The target is an acetoacetate decarboxylase family protein from Actinomycetota.

Target sequence: MAGLTAEADGSYLVMGERVTMPVIVRKAKQAALIYLVPHAAAQRIVDPTGLRVKKLPFGKAIVTLALVDYLDNDLGTYTELGLVFMIADPEHPKATTTYIHRLPVNGEFTYRAGYGIWGFPKWVADLRVDFTDAGVTAVLDEGDDTVLSITARRGPIKVPARPMPMLAYTCDEDGVVRRTAWTTDGQQKQQLRLGGARVELGNGHPIADELRALGFPRRNLVAIFDDHMEATFGEPEIIRP

Starting minibinder sequence: MTKDEAAAVLFLVGIVLEDFSMEEVLEIANKVVKAIRRRSDLDDETIKEVIDVFIDLMEENFDVDLSDDREAIREFLLQ

Predicted structure:
Amino acid sequence: MAGLTAEADGSYLVMGERVTMPVIVRKAKQAALIYLVPHAAAQRIVDPTGLRVKKLPFGKAIVTLALVDYLDNDLGTYTELGLVFMIADPEHPKATTTYIHRLPVNGEFTYRAGYGIWGFPKWVADLRVDFTDAGVTAVLDEGDDTVLSITARRGPIKVPARPMPMLAYTCDEDGVVRRTAWTTDGQQKQQLRLGGARVELGNGHPIADELRALGFPRRNLVAIFDDHMEATFGEPEIIRP
Amino acid sequence: MTKDEAAAVLFLVGIVLEDFSMEEVLEIANKVVKAIRRRSDLDDETIKEVIDVFIDLMEENFDVDLSDDREAIREFLLQ
Repeated sequence: MAGLTAEADGSYLVMGERVTMPVIVRKAKQAALIYLVPHAAAQRIVDPTGLRVKKLPFGKAIVTLALVDYLDNDLGTYTELGLVFMIADPEHPKATTTYIHRLPVNGEFTYRAGYGIWGFPKWVADLRVDFTDAGVTAVLDEGDDTVLSITARRGPIKVPARPMPMLAYTCDEDGVVRRTAWTTDGQQKQQLRLGGARVELGNGHPIADELRALGFPRRNLVAIFDDHMEATFGEPEIIRP
Repeated sequence: MTKDEAAAVLFLVGIVLEDFSMEEVLEIANKVVKAIRRRSDLDDETIKEVIDVFIDLMEENFDVDLSDDREAIREFLLQ
């Protein structure tokens, strides 16, 4: 399933549909909910990959819960929750480098494409992400149980959107590590708030257990909203087969 | 808000604003420092220490020596 082979023209066939590279997000709404966590706890979660979590002063690390509502995207419309770690990449010291650990979505096509092409750790989940004028709410369910719920408020500090190149690392179930270059940009000012996000955790699910191990529920550091996010995703590169 | 959290916030500002001019970075950082002061019991001396770490990051990001300007930047960010 992971490691789809490109066609002769460089595109990929996913569920009978052709996906051309690069993959383009023309409009999404995103809330990046950024948390400061103990570095040792974050590294324990990331250790199986061999990647190194970026260590901040005072033994801390950065973890982001990303909530996305894709409204115009080559992979279709869908919602997404990301559990993302900031990592150290000595080969790319000026890049913003992340490891995407969990990436549930509410759409089959984006699951098949994301996992197949890039090894993105997607699965199809009962995930609702609702952006409003006040902020965002999200609920991740499994069966009759709520795995987690999130609320966050928009902020008063306005930041112009600028192109931001990023590197995303993934590790699939066979231990293959991939790196994908991508760029985010936007059509509107981002909205920044210190705090304002709340996370409630349910029981018996790996993502909730991982968040609990990171010390959630915990004080949100920063919430950044982007109401017209654009993004471009390039080809994956295998780093460790 | 703790000292560690305040330092992490300014670190994130430096990352988000890497491609911005120093003037733009300082203007947004001033708004962020105001938010930090509103959300914390940190005294001004502690916030100055956090600001000094942020100035070190700016020196690295912009490849400049800010030694002669450090006090003025500190005062500006505390306004």

All the structures here are computed, and every effect on binding is predicted from those models rather than measured.

We begin with E5K. E5, on the binder's first helix, forms a salt bridge with target R219 and rests against L221. Relative to the starting design, E5K is predicted to strongly disfavor complex formation, and the binder can no longer be placed reliably. The likely cause is that lysine brings a positive charge up to the arginine that glutamate paired with.

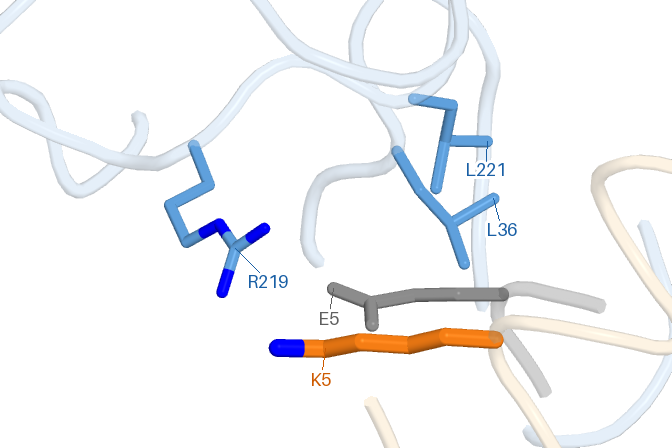
E5K is shown with the old side chain in gray, the new one in orange, and target L36, R219 and L221 in blue. Only one of the repeated predictions is pictured each time, with dashes for its possible hydrogen bonds; only those that persist from model to model count as bonds in the text.

The next round, E5Q, swaps that same partner of target R219 for a neutral residue of similar shape. Predicted binding is much weaker. Q5 still touches target L221, but the salt bridge is gone, and binder I15 leaves target M86. Since glutamine preserves the local packing, the negative charge itself appears to matter.

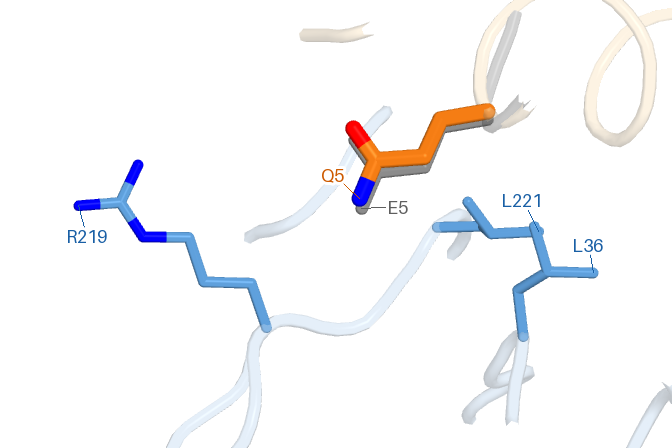
E5Q is shown beside target L36, R219 and L221.

R39K alters a second-helix arginine that lies against target L194 and hydrogen-bonds to its backbone. In the model, it renders the binder neither more nor less potent, so the starting design remains the running best. K39 loses the hydrogen bond and sits near the like charge of target R193, but it still packs against L194, which may be enough.

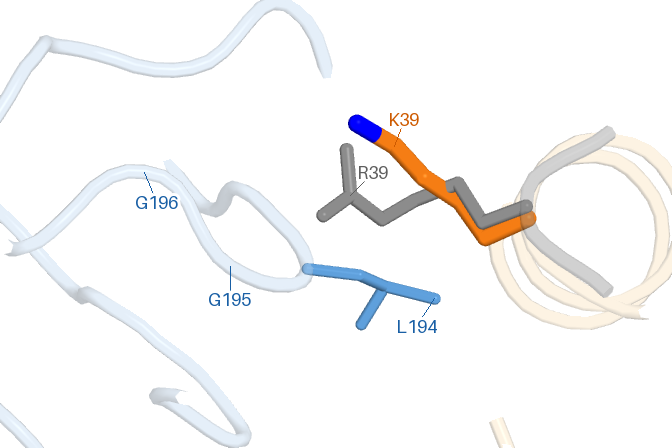
R39K is shown with target L194, G195 and G196.

F11Y, E24Y and V32I come together. Binder F11 contacts target K54, L56 and I62, E24 pairs with target R162, and V32 grazes target I157 and L194. Introduced into the running best, the trio produces a predicted loss in binding. Y11 lets go of K54, Y24 trades the salt bridge for contact with target P160, and I32 only brushes I157. Binder M1 also slips off L194. The lost charge pair is a plausible contributor, though the effects cannot be separated.

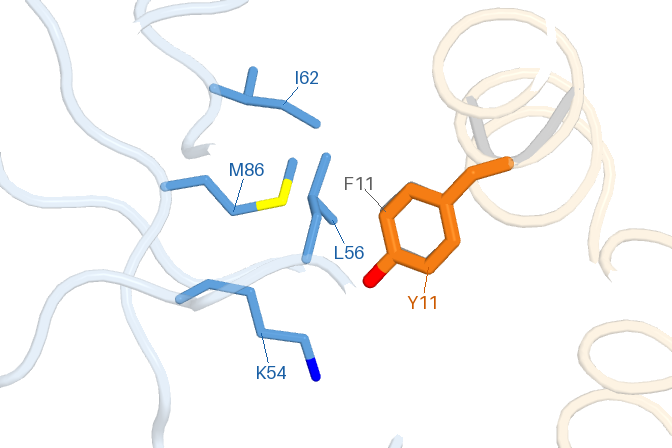
F11Y is shown among target K54, L56, I62 and M86.

A8Y, I15D and K31Y replace binder residues that touch target L36, M86 and I157, respectively. The set is predicted to strongly disfavor complex formation, and no dependable bound arrangement emerges. Tyrosine may be too bulky for the alanine's space, and aspartate would be costly to bury against methionine, but neither is tested alone.

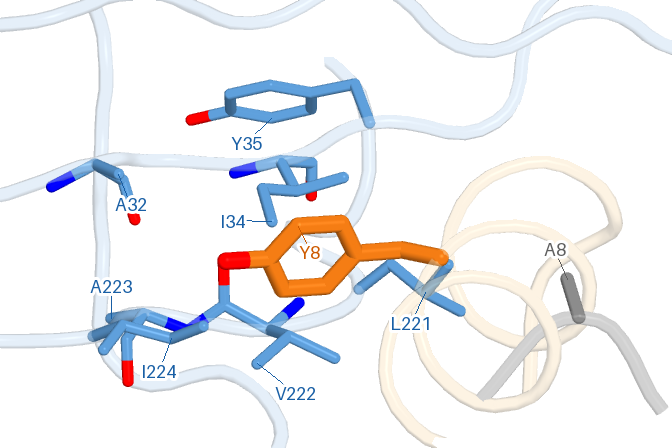
A8Y is laid onto the earlier design's pose, near target I34, Y35, L221, V222 and I224.

The next round combines M1W, I15W and F20V. Binder M1 leans on target L194, I15 on target M86, and F20 on target P160 and R162. Computed binding afterward is much weaker. Yet W1 adds target R219 and L221, W15 exchanges M86 for a hydrogen bond to target T96, V20 keeps both partners, and binder L17 reaches target V159 and P160. Meanwhile, binder R39 loses its hydrogen bond and approaches the positive target R193. The bulky rings may shift the binder unfavorably; added contacts need not mean a better fit.

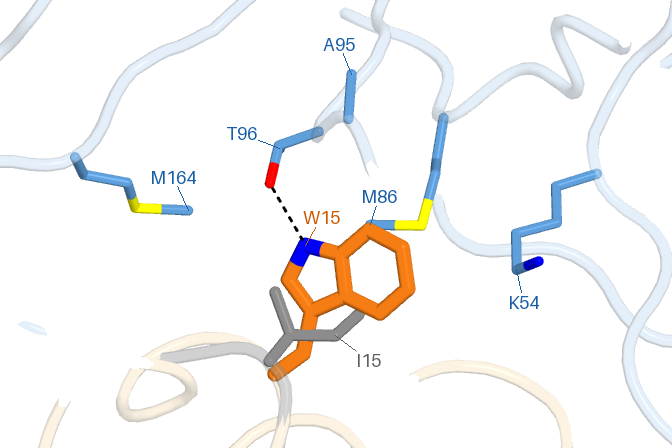
I15W is shown with target K54, M86, A95, T96 and M164.

V32L enlarges the second-helix valine that just reaches target I157 and L194. It renders the binder less potent in the prediction. L32 does settle against I157, and binder F20 gains target V159, but binder R39 again comes close to target R193. That repulsion could outweigh the extra packing.

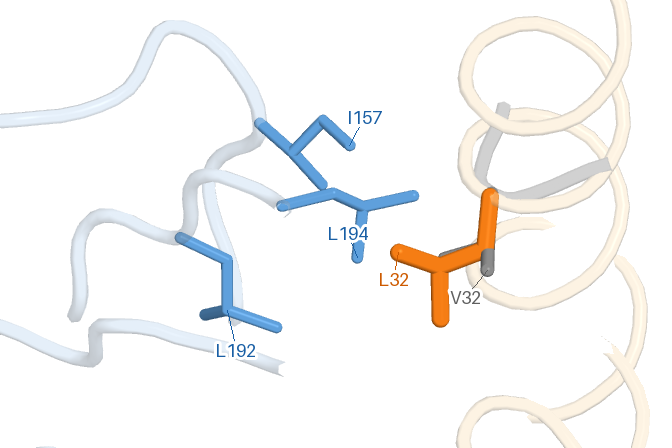
V32L is shown beside target I157, L192 and L194.

D4Y, E5N and F11L all fall on the first helix, where D4 touches target F58, E5 pairs with target R219, and F11 covers target K54, L56 and I62. Together they produce a large predicted loss in binding, leaving the binder's position uncertain. Given E5Q, removing the charge at position 5 could be sufficient, so we learn little about the other two.

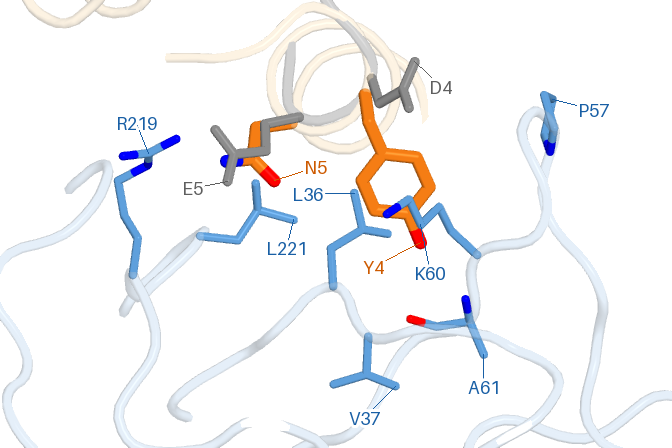
D4Y and E5N are laid onto the earlier design's pose, near target L36, P57, K60, R219 and L221.

M1N changes only the binder's first residue, which lies against target L194. Relative to the running best, it is predicted to strongly disfavor complex formation. There is no trustworthy pose to inspect, but a short polar amide is presumably a poor replacement for methionine beside a leucine.

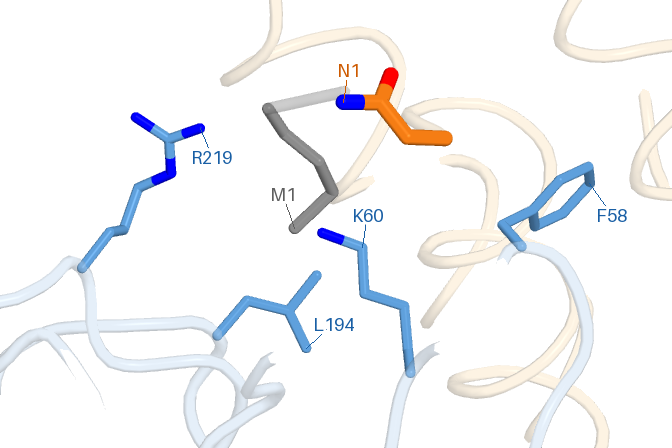
M1N is laid onto the earlier design's pose, with target F58, K60, L194 and R219.

R39F puts an aromatic ring in place of the arginine that packs against and hydrogen-bonds to target L194. Modelled binding is much weaker. F39 makes no lasting contact with the target. Since lysine is tolerated, the position seems to need a long, flexible side chain that reaches L194, perhaps with a charged tip.

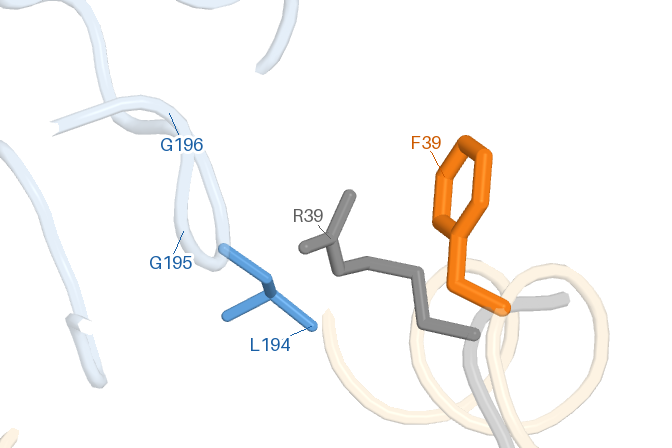
R39F is shown with target L194, G195 and G196.

V53Y takes us to the binder's third helix, where V53 has no consistent target partner. The substitution renders the binder more potent in the prediction and is carried forward as the new running best. Y53 just grazes target P57, while binder F11 shifts from target I62 to M86. Tyrosine may extend the edge of the interface toward the proline, although so light a touch does not fully explain the gain.

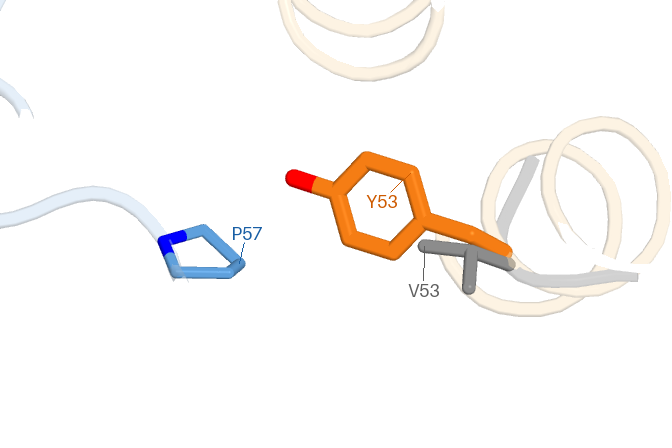
V53Y is shown beside target P57.

On this background come M1E, E18Y and K31Y. Binder M1 started out against target L194, E18 brushes target K94, and K31 lies along target I157. The combination produces a large predicted loss in binding, with no reliable placement of the binder. M1E echoes M1N in putting a polar group by the leucine, but K31Y also appeared in an earlier unfavorable set, so either could be responsible, as could E18Y.

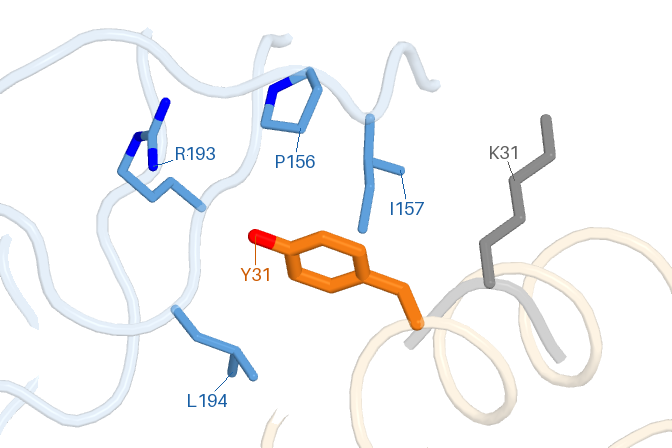
K31Y is shown with target P156, I157, R193 and L194.

F20I changes the binder loop residue that rests on target P160 and R162. Relative to the running best, it is predicted to disfavor complex formation. I20 retains both partners, so the contacts do not explain the loss. Possibly a side chain branched close to the backbone, like the earlier valine, suits this loop poorly.

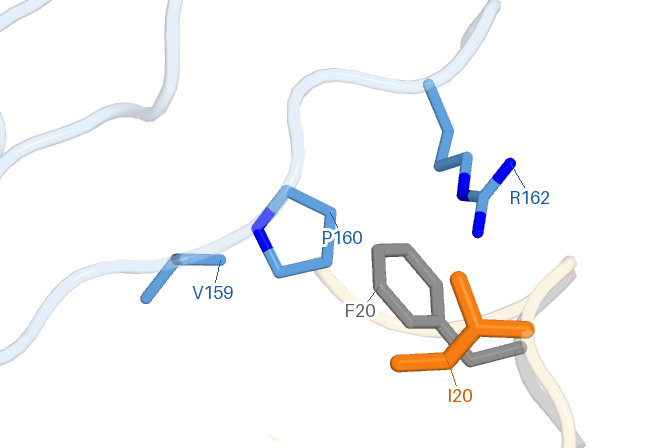
F20I is shown beside target V159, P160 and R162.

V9I adds a carbon to a first-helix residue nestled among target L194, L221 and V222. Predicted binding is about the same, and the running best keeps valine. I9 touches the same residues, suggesting that this hydrophobic patch accepts a little more bulk without rewarding it.

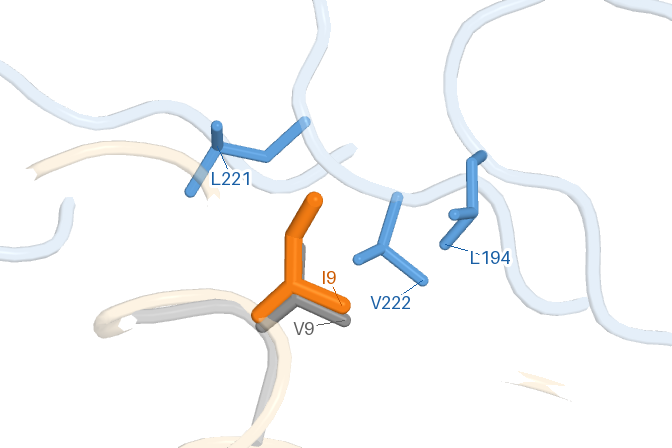
V9I is shown among target L194, L221 and V222.

The next round brings L12V, E18K and F20N. Binder L12 contacts target I34 and I62, E18 lightly touches target K94, and F20 sits on target P160 and R162. Together they render the binder more potent in the model, and all three join V53Y in the running best. V12 keeps only I34 and N20 only R162, while K18 hydrogen-bonds to target T96 and the backbone of K94. Elsewhere, binder D4 gains a salt bridge with target K60, A8 reaches target L221, and F11 regains target I62, though I15 leaves target M86. The new polar contacts may drive the gain, or the smaller valine may let the helix seat better; no single substitution can take the credit.

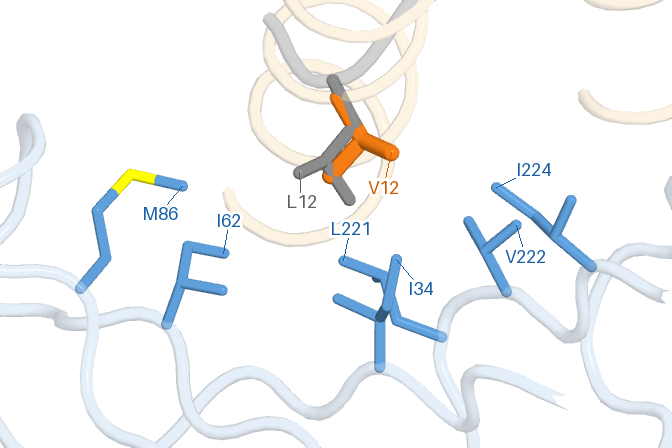
L12V is shown with target I34, I62, M86, L221, V222 and I224.

I28V trims a second-helix residue that now touches target V159 and P160. Introduced into the running best, it produces essentially no change in predicted binding and is not kept. V28 holds V159 but loses P160, which binder E24 picks up, perhaps in compensation.

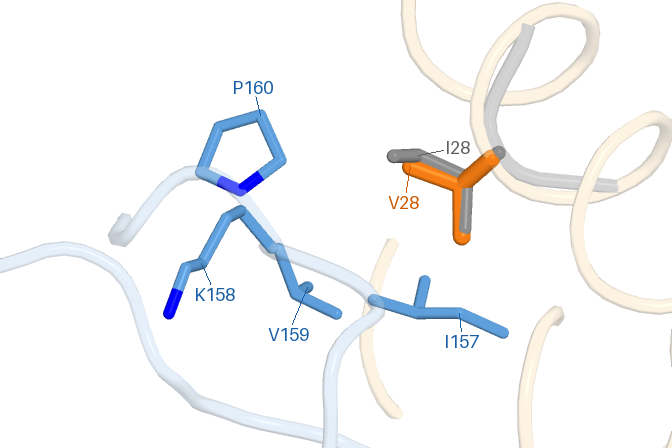
I28V is shown beside target I157, K158, V159 and P160.

F11M replaces the ring that now spans target K54, L56, I62 and M86. It is predicted to disfavor complex formation relative to the running best. M11 touches only target L56 and P57. Binder I15 recovers M86, but D4 loses its salt bridge to target K60, I28 leaves target P160, and Y53 leaves P57. The rigid ring probably fills this patch, and steadies the surrounding interface, better than a flexible chain does.

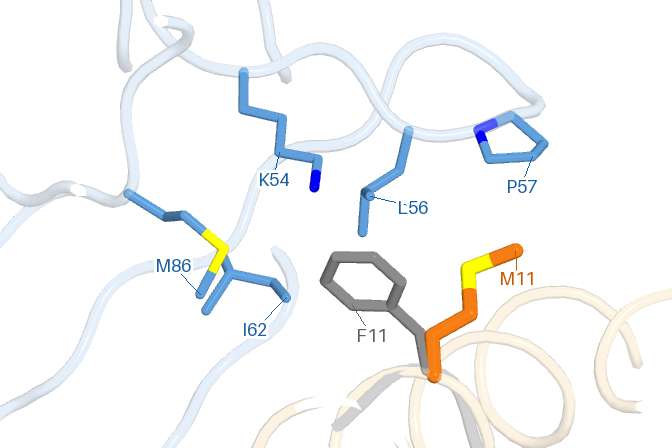
F11M is shown among target K54, L56, P57, I62 and M86.

The best design overall carries L12V, E18K, F20N and V53Y. It is predicted to bind far better than the start, and its interface is modelled with confidence.

Final sequence: MTKDEAAAVLFVVGIVLKDNSMEEVLEIANKVVKAIRRRSDLDDETIKEVIDYFIDLMEENFDVDLSDDREAIREFLLQ

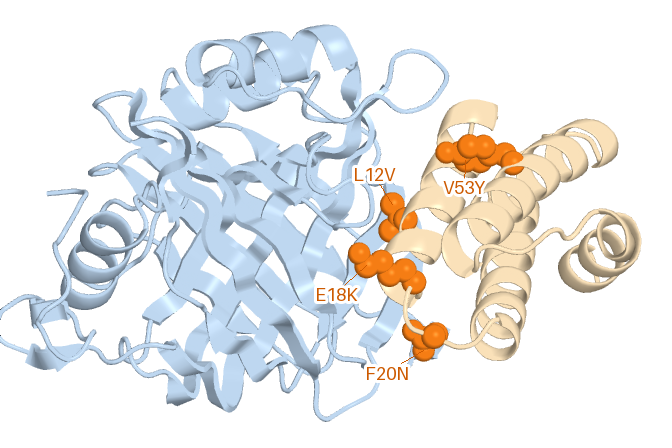
The whole final complex is shown with the target in pale blue, the binder in pale orange, and the side chains that differ from the start as orange spheres.

The predictions favor a binder whose first helix lays a nonpolar face on the target's hydrophobic strands: a small A8 against target L36 and L221, valine or isoleucine at 9 against target L194, L221 and V222, and phenylalanine at 11 against target L56, I62 and M86. Acidic binder residues flank this core. The evidence is clearest for E5 with target R219, while D4 pairs with target K60 and E24 with target R162.

On the second helix, the models accept isoleucine or valine at 28 against target V159, and arginine or lysine at 39 against target L194. They favor tyrosine at 53 near target P57 and, as a set, V12, K18 and N20, with the lysine hydrogen-bonding to the target's K94 to T96 loop. They argue against neutralizing or reversing the charge of binder E5, and against asparagine at 1, methionine at 11, isoleucine at 20, leucine at 32 and phenylalanine at 39.